Fitting a nanobody to a DUF4936 family protein

The site on this DUF4936 family protein, from a Rhodocyclaceae bacterium, poses a problem of mixed chemistry. A helix presents aliphatic side chains among aspartates, while a neighbouring strand offers backbone hydrogen bonds and a valine among polar and charged residues. A binder has to cover the nonpolar surface without stripping water from charges that it cannot pair.

Target sequence: MPGNGSELYIYYRLQPDALQALLPALREIQAALAADHGCRAALRRRRDDDTVMEIYSGLADPTALLVDLDARLDRIGFSRHLAADSGRHVERFECV

Starting nanobody: QVQLQESGGGLVQPGGSLRLSCAASGFTFSDDNMYWVRQAPEKGLEWVSTISPDGSRTYYKDSVKGRFTVSRDNAKNTLYLQMNSLKPEDAAQYYCAKIQLFRPPGARSEQYRVYRGQGTQVTVSS

Folding the sequences together gives this model.
Amino acid sequence: MPGNGSELYIYYRLQPDALQALLPALREIQAALAADHGCRAALRRRRDDDTVMEIYSGLADPTALLVDLDARLDRIGFSRHLAADSGRHVERFECV
Amino acid sequence: QVQLQESGGGLVQPGGSLRLSCAASGFTFSDDNMYWVRQAPEKGLEWVSTISPDGSRTYYKDSVKGRFTVSRDNAKNTLYLQMNSLKPEDAAQYYCAKIQLFRPPGARSEQYRVYRGQGTQVTVSS
């Protein structure tokens, strides 16, 4: 089941300067998810605004990752850092 | 509204067994993947197991493979976790969970929401 190639792209806008405050915790969360789910994780920021993209690839069960991710984000109070008009948008892809 | 209620936790000795249940309501249970997750004191939440809507596919965290079995009874809207050969490191609050993907009005992309019950405690002590 590992290596089926499913990918998740999750993006959102944060309050100004929130990324710098969150970055260490987000990196720890991504490392733990990569280890537990056998996936690769990356984090990107758009140059012109505070849009952040989380990328998870090589997933056998992308929805299992989302359950785990949501719990870890809740523990650090992530949602209070989102821009008022933003949620966590998800795009699902499969390897072709 | 979505409701999930776990039960069946308790105190067991190492090597013992427990069977957890999760009663589900407020959604079409047979349409969704279901998940077991757990949290030990002062630890993060840990994914344990996944089961597909019809029960035909199951997935486990490596440390529980061969010891835990997830199953579901769609006629009773109930999810189960049979836990055998329990170890002290399995002690935790266990939760069942589901994900709902949705598209808010006017949005071009999906968002997600995770539902979890209140959990049931599993304690393993010698």

Numbering runs sequentially along each chain and follows no antibody scheme. All structures and changes in binding described here are computed predictions, and none is measured. At the start, the nanobody's CDR1 and framework lie against the helix, and its CDR3 touches both helix and strand. Each round edits the parent sequence, meaning the best design so far, and is compared with it.

1. The edit p.Ile99Gln replaces a CDR3 isoleucine that rests on Thr63, Leu66 and Val67 of the target helix. Predicted affinity falls, and Ile99 stays. The variant cannot be placed reliably on the target, so its contacts are unknown, but an amide probably suits this largely nonpolar patch poorly.

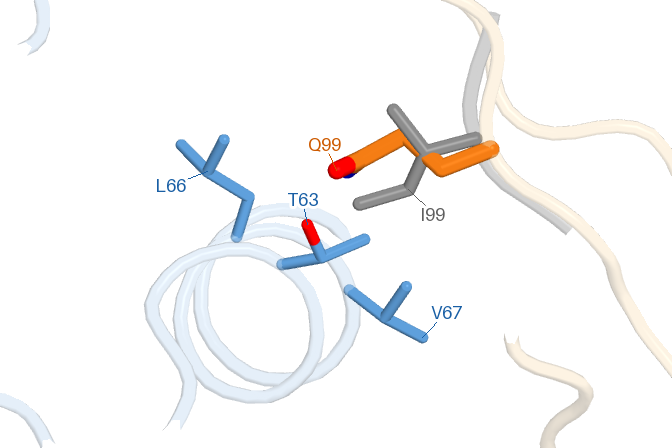
The edit p.Ile99Gln, with the old side chain in gray, the new one in orange, and target Thr63, Leu66 and Val67 in blue. In every panel, a dashed line is a polar contact in that particular model; a bond that most other predictions lack is treated as absent in the text.

2. Also in CDR3, p.Leu101Trp enlarges a residue whose only partner is target Arg92. Predicted binding is stronger, and Trp101 enters the parent sequence. The indole keeps Arg92 and reaches target Leu66 and Val90. Covering nonpolar surface on both helix and strand seems to outweigh the loss of a hydrogen bond from binder Tyr112 to target Arg88.

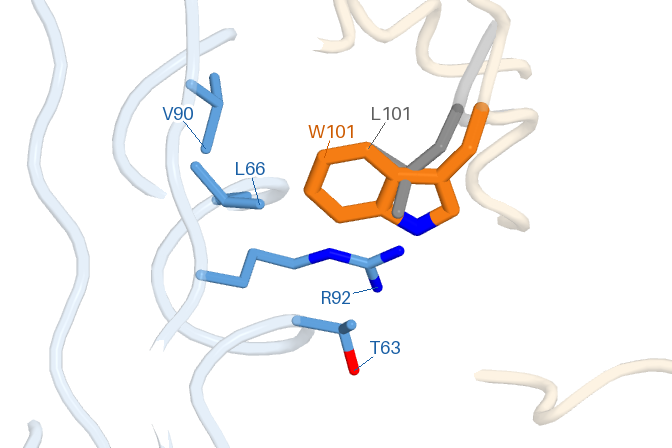
The edit p.Leu101Trp beside target Thr63, Leu66, Val90 and Arg92.

3. With p.Tyr112His, a smaller ring replaces the CDR3 tyrosine lying on target Leu66 and Val90. This is predicted to destabilize the complex and is dropped. His112 hydrogen-bonds to target Asp70 but leaves both nonpolar partners, while binder Ser109 loses its bond to target Tyr11 and binder Val114 leaves Asp70. The new bond apparently cannot repay the lost packing.

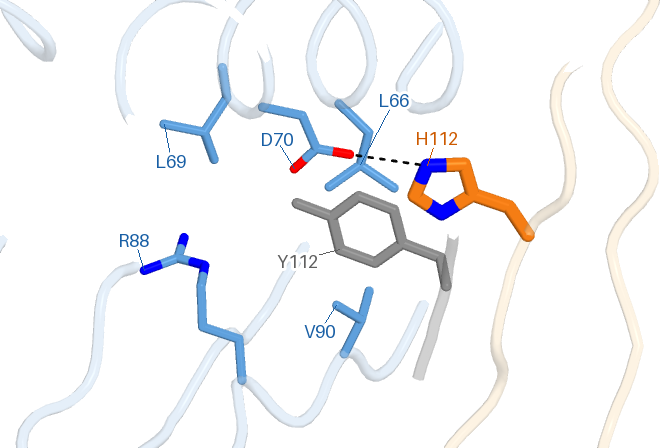
The edit p.Tyr112His among target Leu66, Asp70, Arg88 and Val90.

4. Ser109 in CDR3 hydrogen-bonds to target Tyr11 and His89, and p.Ser109Met removes its hydroxyl. Predicted binding is weaker, so serine remains. Methionine lies against target Tyr11 and Glu91, and this flexible contact is probably too little compensation for the hydrogen bonds.

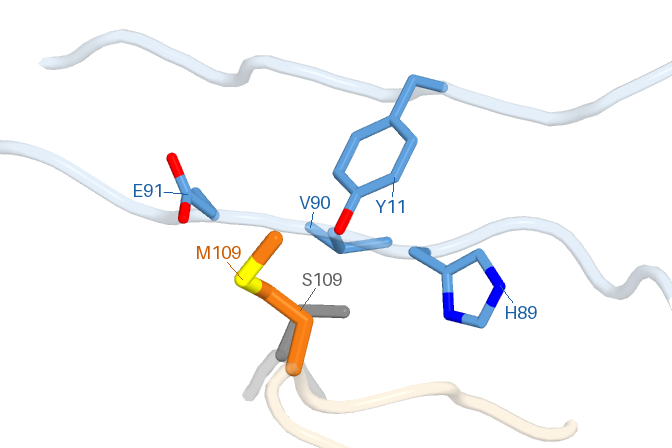
The edit p.Ser109Met with target Tyr11, His89 and Glu91.

5. The edit p.Trp101Phe trims the ring system covering target Leu66, Val90 and Arg92. Predicted affinity is essentially unchanged, and the parent sequence keeps tryptophan. Phenylalanine holds the same partners and adds target Thr63, and binder Tyr112 regains its bond to target Arg88. A single aromatic ring appears sufficient here.

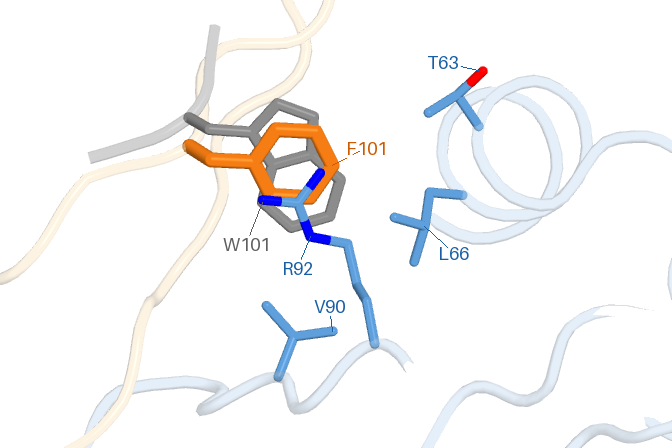
The edit p.Trp101Phe against target Thr63, Leu66, Val90 and Arg92.

6. In p.Trp101Pro, the same indole on target Leu66, Val90 and Arg92 gives way to proline. Predicted affinity falls sharply, and the edit is discarded. No dependable model of the complex emerges. Proline lacks the reach of an aromatic side chain and may also distort CDR3 by constraining its backbone.

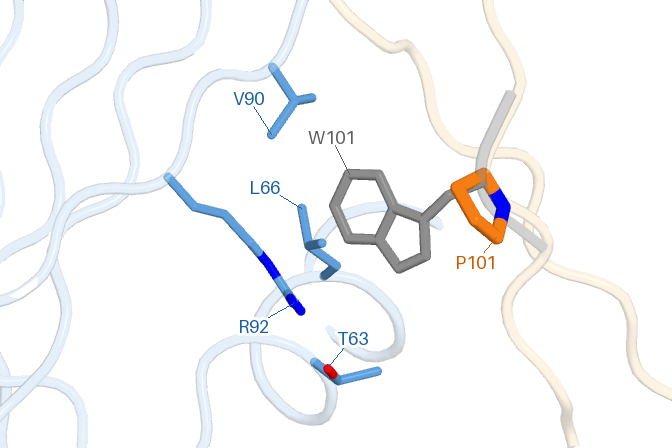
The edit p.Trp101Pro near target Thr63, Leu66, Val90 and Arg92.

7. The edit p.Ser109Phe puts a ring in place of the hydroxyl bonded to target Tyr11 and His89. Predicted binding holds about level, and Ser109 stays. Phenylalanine touches target Tyr11 and Glu91, as methionine does, but its flat face may pack well enough to offset the missing hydrogen bonds.

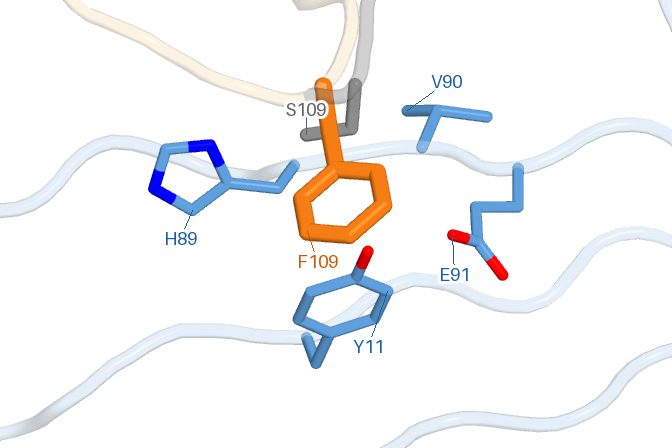
The edit p.Ser109Phe beside target Tyr11, His89 and Glu91.

8. The edit p.Ile99Leu moves the branch point of a side chain that now touches target Thr63 and Val67. Predicted affinity rises, and Leu99 is carried forward. Leucine meets target Leu66 and Val67, and binder Gln111 gains contact with target Arg88. Since the isomers are similarly hydrophobic, shape is the likely reason.

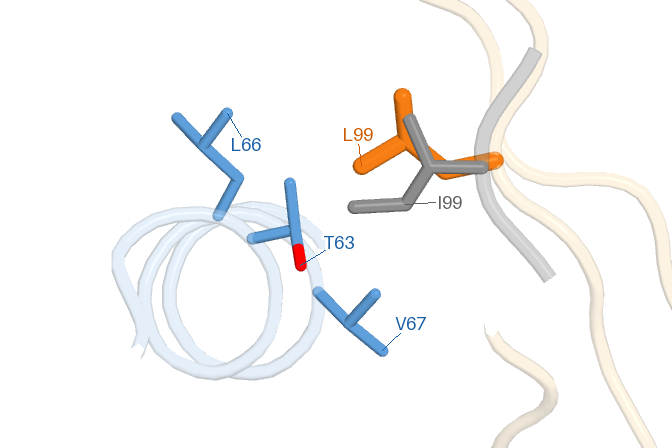
The edit p.Ile99Leu against target Thr63, Leu66 and Val67.

9. With p.Ser109Val, a small branched residue replaces the serine bonded to target Tyr11 and His89. Predicted binding is much weaker, and serine is retained. Valine contacts target His89 and Glu91 without those bonds. It may lack the surface to compensate as phenylalanine does, though the contacts do not fully explain so large a loss.

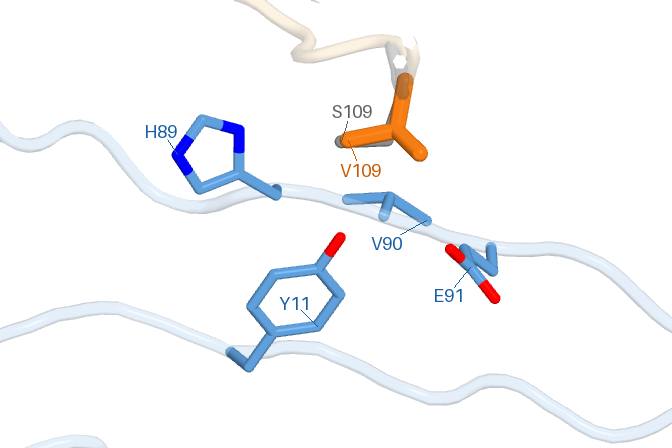
The edit p.Ser109Val with target Tyr11, His89 and Glu91.

10. In CDR1, p.Asn33Ser shortens a residue that hydrogen-bonds to target Thr63. The edit is predicted to stabilize the complex and joins the parent sequence. Serine only grazes Thr63, so the contacts do not account for the gain. Perhaps the amide costs more to accommodate than its bond returns.

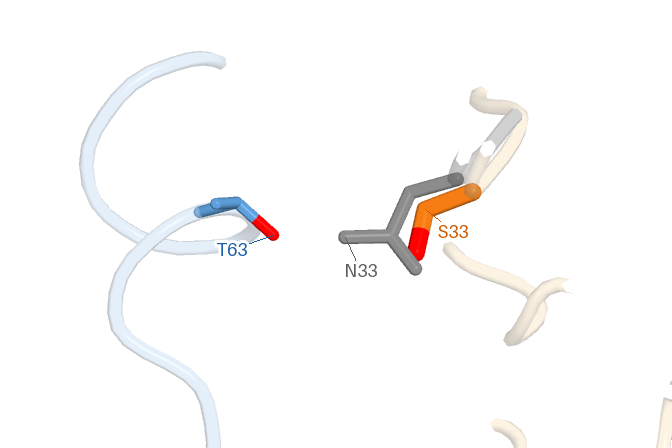
The edit p.Asn33Ser next to target Thr63.

11. Glu110 in CDR3 pairs its backbone with that of target Val90 and forms a salt bridge with target Arg92; p.Glu110Asp shortens it by a methylene. Predicted affinity falls, and glutamate stays. Both interactions survive, and binder Tyr35 even gains contact with target Ala64, leaving the loss unexplained. The shorter acid may reach the arginine with poorer geometry.

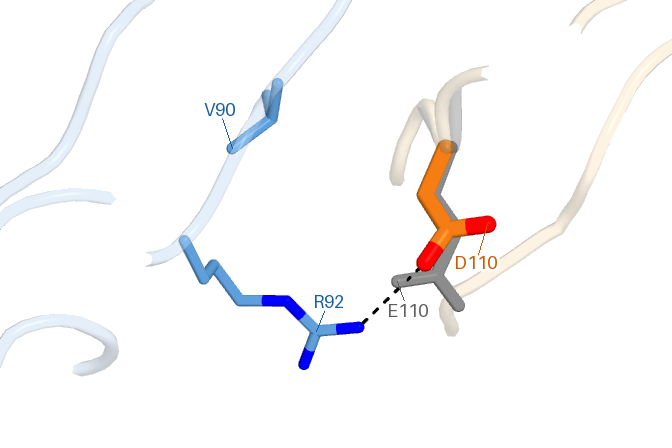
The edit p.Glu110Asp with target Val90 and Arg92.

12. In CDR2, p.Tyr59Asn removes a ring that leans on target Asp61. There is no appreciable change in predicted binding, and Tyr59 is kept. Asparagine scarcely reaches Asp61, which suggests that this contact contributes little.

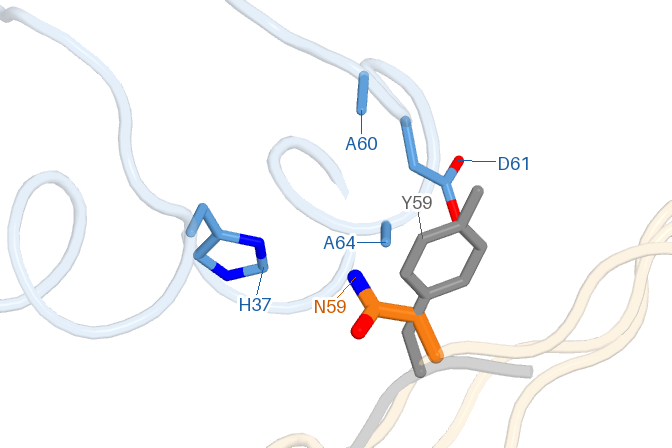
The edit p.Tyr59Asn near target His37, Ala60, Asp61 and Ala64.

13. This round combines p.Tyr59Arg + p.Glu110Phe + p.Tyr112Arg. In the parent sequence, Tyr59 touches target Asp61, Glu110 engages target Val90 and Arg92, and Tyr112 covers target Leu66 and Val90 while hydrogen-bonding to the Leu66 backbone. Predicted binding is far weaker, and none of the edits is kept. The modelled placement is too uncertain to read. Losing a salt bridge and putting charge on nonpolar surface could both hurt, but no single edit can be blamed.

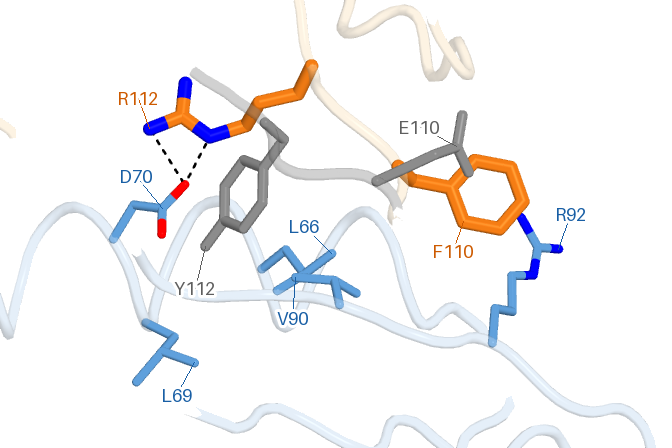
The edits p.Glu110Phe + p.Tyr112Arg among target Leu66, Asp70, Val90 and Arg92.

14. The edit p.Leu99Phe enlarges a side chain now seated on target Thr63, Leu66 and Val67. It is predicted to destabilize the complex severely, so leucine remains. The ring keeps those partners, but binder Ser109 loses its bond to target Tyr11, and binder Gln111 leaves target Gly87 and Arg88. The extra bulk plausibly displaces the rest of CDR3.

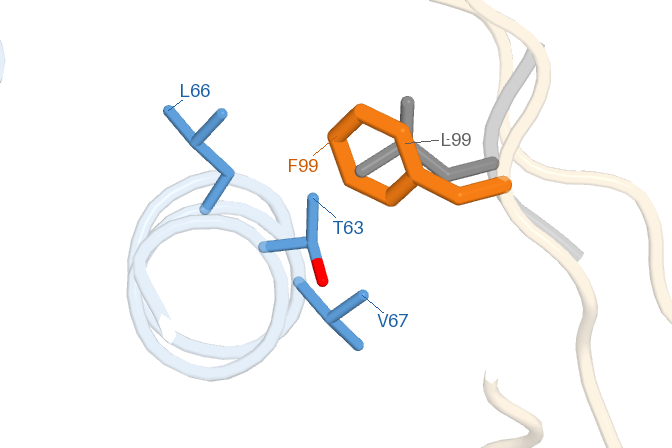
The edit p.Leu99Phe against target Thr63, Leu66 and Val67.

15. With p.Trp101Leu, the starting residue replaces the indole spanning target Leu66, Val90 and Arg92. Predicted affinity falls steeply, and Trp101 stays. Leucine reaches only Arg92, and binder Tyr112 loses its bond to the Leu66 backbone, although binder Tyr35 picks up target Ala64. This supports the idea that an aromatic ring is needed to bridge helix and strand.

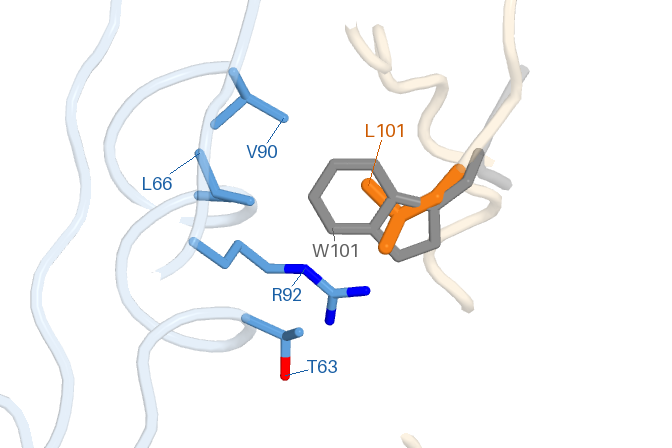
The edit p.Trp101Leu beside target Thr63, Leu66, Val90 and Arg92.

16. The edit p.Tyr112Ile puts an aliphatic residue where tyrosine covers target Leu66 and Val90 and bonds to the Leu66 backbone. Predicted binding is weaker, and tyrosine is retained. Isoleucine keeps only the packing against Leu66, so hydrophobicity seems insufficient without the phenol's reach and hydroxyl.

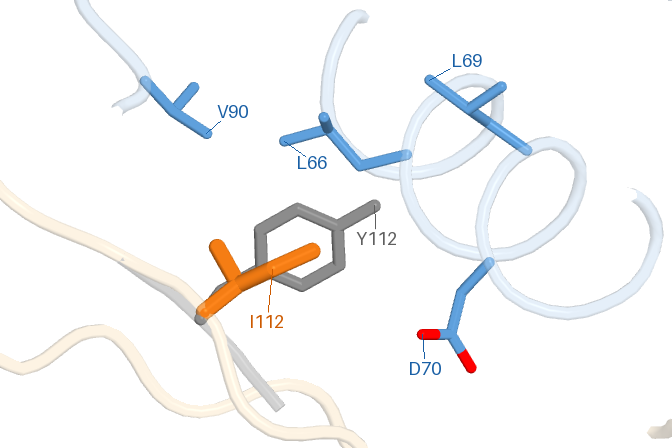
The edit p.Tyr112Ile among target Leu66, Leu69, Asp70 and Val90.

17. The edits p.Met34Leu + p.Tyr35Ser + p.Pro104Arg come together. Tyr35 in CDR1 hydrogen-bonds to target Thr63 and lies against it and Val67, whereas Met34 in CDR1 and Pro104 in CDR3 have no lasting target contact. Predicted affinity rises greatly, and all three enter the parent sequence. Ser35 keeps Val67, Leu34 stays out of contact, and Arg104 just brushes target Asp85. Binder Ser33 and Thr50 now settle on target Thr63, and binder Tyr59 on target Ala64. Removing the ring may let the helix sit closer, but this round cannot separate the edits.

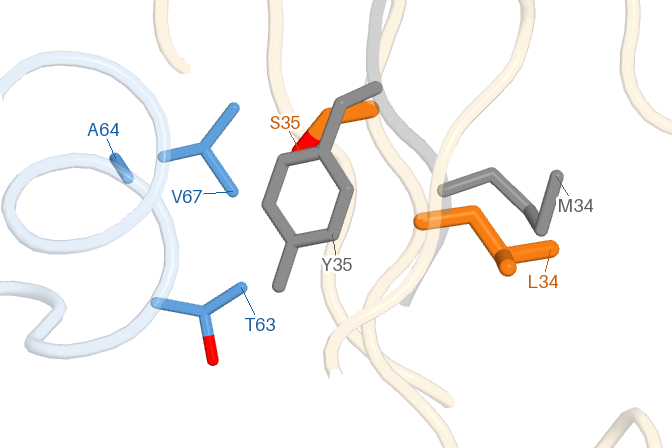
The edits p.Met34Leu + p.Tyr35Ser with target Thr63, Ala64 and Val67.

18. Val114 in CDR3 touches target Val67 and Asp70, and p.Val114Lys introduces a positive charge there. Predicted affinity falls, so valine stays. Lysine forms a salt bridge with Asp70 but leaves Val67. Binder Thr50 and Gln111 lose target Thr63 and Gly87, respectively, and binder Tyr112 loses its bond to target Leu66. The ion pair is probably worth less than the fit it disturbs.

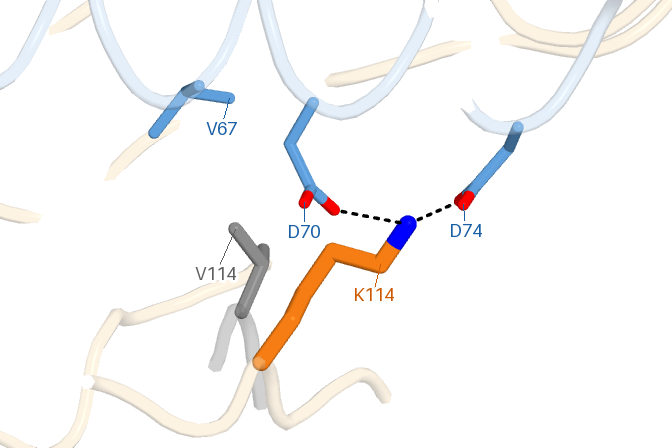
The edit p.Val114Lys near target Val67, Asp70 and Asp74.

19. The edit p.Ser35Tyr restores the ring where serine touches target Val67, with binder Leu34 and Arg104 still in place. Predicted binding is much weaker, and Ser35 is kept. Tyrosine recovers its packing and hydrogen bond at target Thr63, but binder Ser33 and Thr50 lose that residue, and framework Trp47 loses target Ala64. This isolates position 35 as important in round 17, probably because the large ring holds its neighbours off the helix.

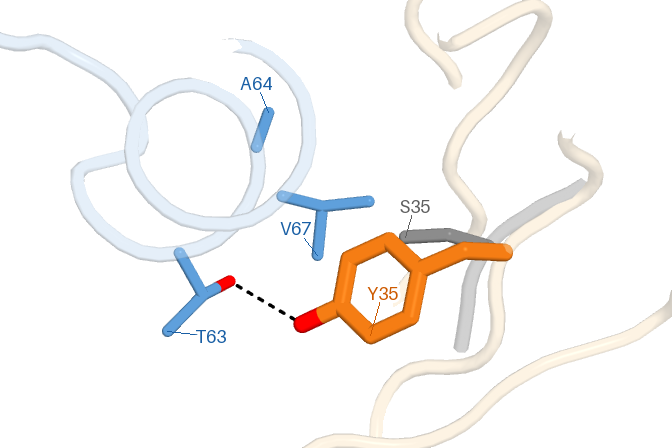
The edit p.Ser35Tyr against target Thr63, Ala64 and Val67.

The best design is the parent sequence from round 17, carrying p.Asn33Ser + p.Met34Leu + p.Tyr35Ser + p.Ile99Leu + p.Leu101Trp + p.Pro104Arg. Its predicted binding is far stronger than that of the starting nanobody, and its interface is modelled with confidence.

Final sequence: QVQLQESGGGLVQPGGSLRLSCAASGFTFSDDSLSWVRQAPEKGLEWVSTISPDGSRTYYKDSVKGRFTVSRDNAKNTLYLQMNSLKPEDAAQYYCAKLQWFRRPGARSEQYRVYRGQGTQVTVSS

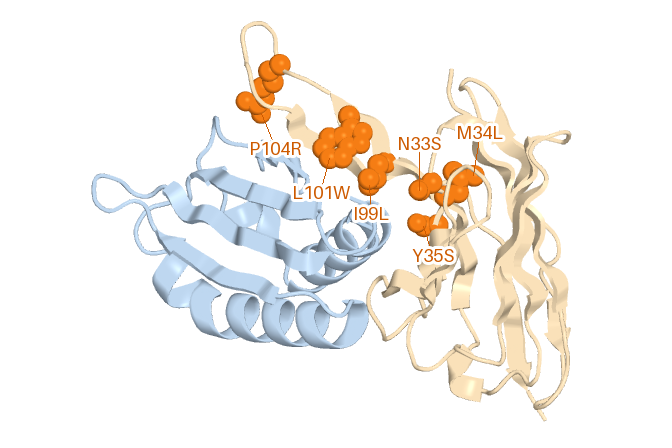
The whole final complex, with the target pale blue, the binder pale orange, and side chains that differ from the start as orange spheres.

Against this target, the predictions favor a binder that covers Leu66, Val67 and Val90 with closely fitted nonpolar side chains. On the nanobody, that means leucine at 99, tryptophan or phenylalanine at 101, tyrosine at 112 and valine at 114, with framework Leu45 and Trp47, never edited, extending the contact along the helix. At the strand they favor binder Glu110, which pairs with the target's Val90 backbone and Arg92 side chain, and serine at 109, where phenylalanine is also tolerated. Facing target Thr63 and Val67, they favor small residues at binder positions 33 and 35, even at the cost of hydrogen bonds. Position 59 accepts asparagine as well as tyrosine, and the separate contributions of Leu34 and Arg104 are unknown.

The predictions disfavor bulky rings at 35 and 99, an amide at 99, leucine or proline at 101, valine or methionine at 109, and a shorter acid at 110. They also disfavor giving up nonpolar packing at 112 or 114 to gain a polar contact with target Asp70.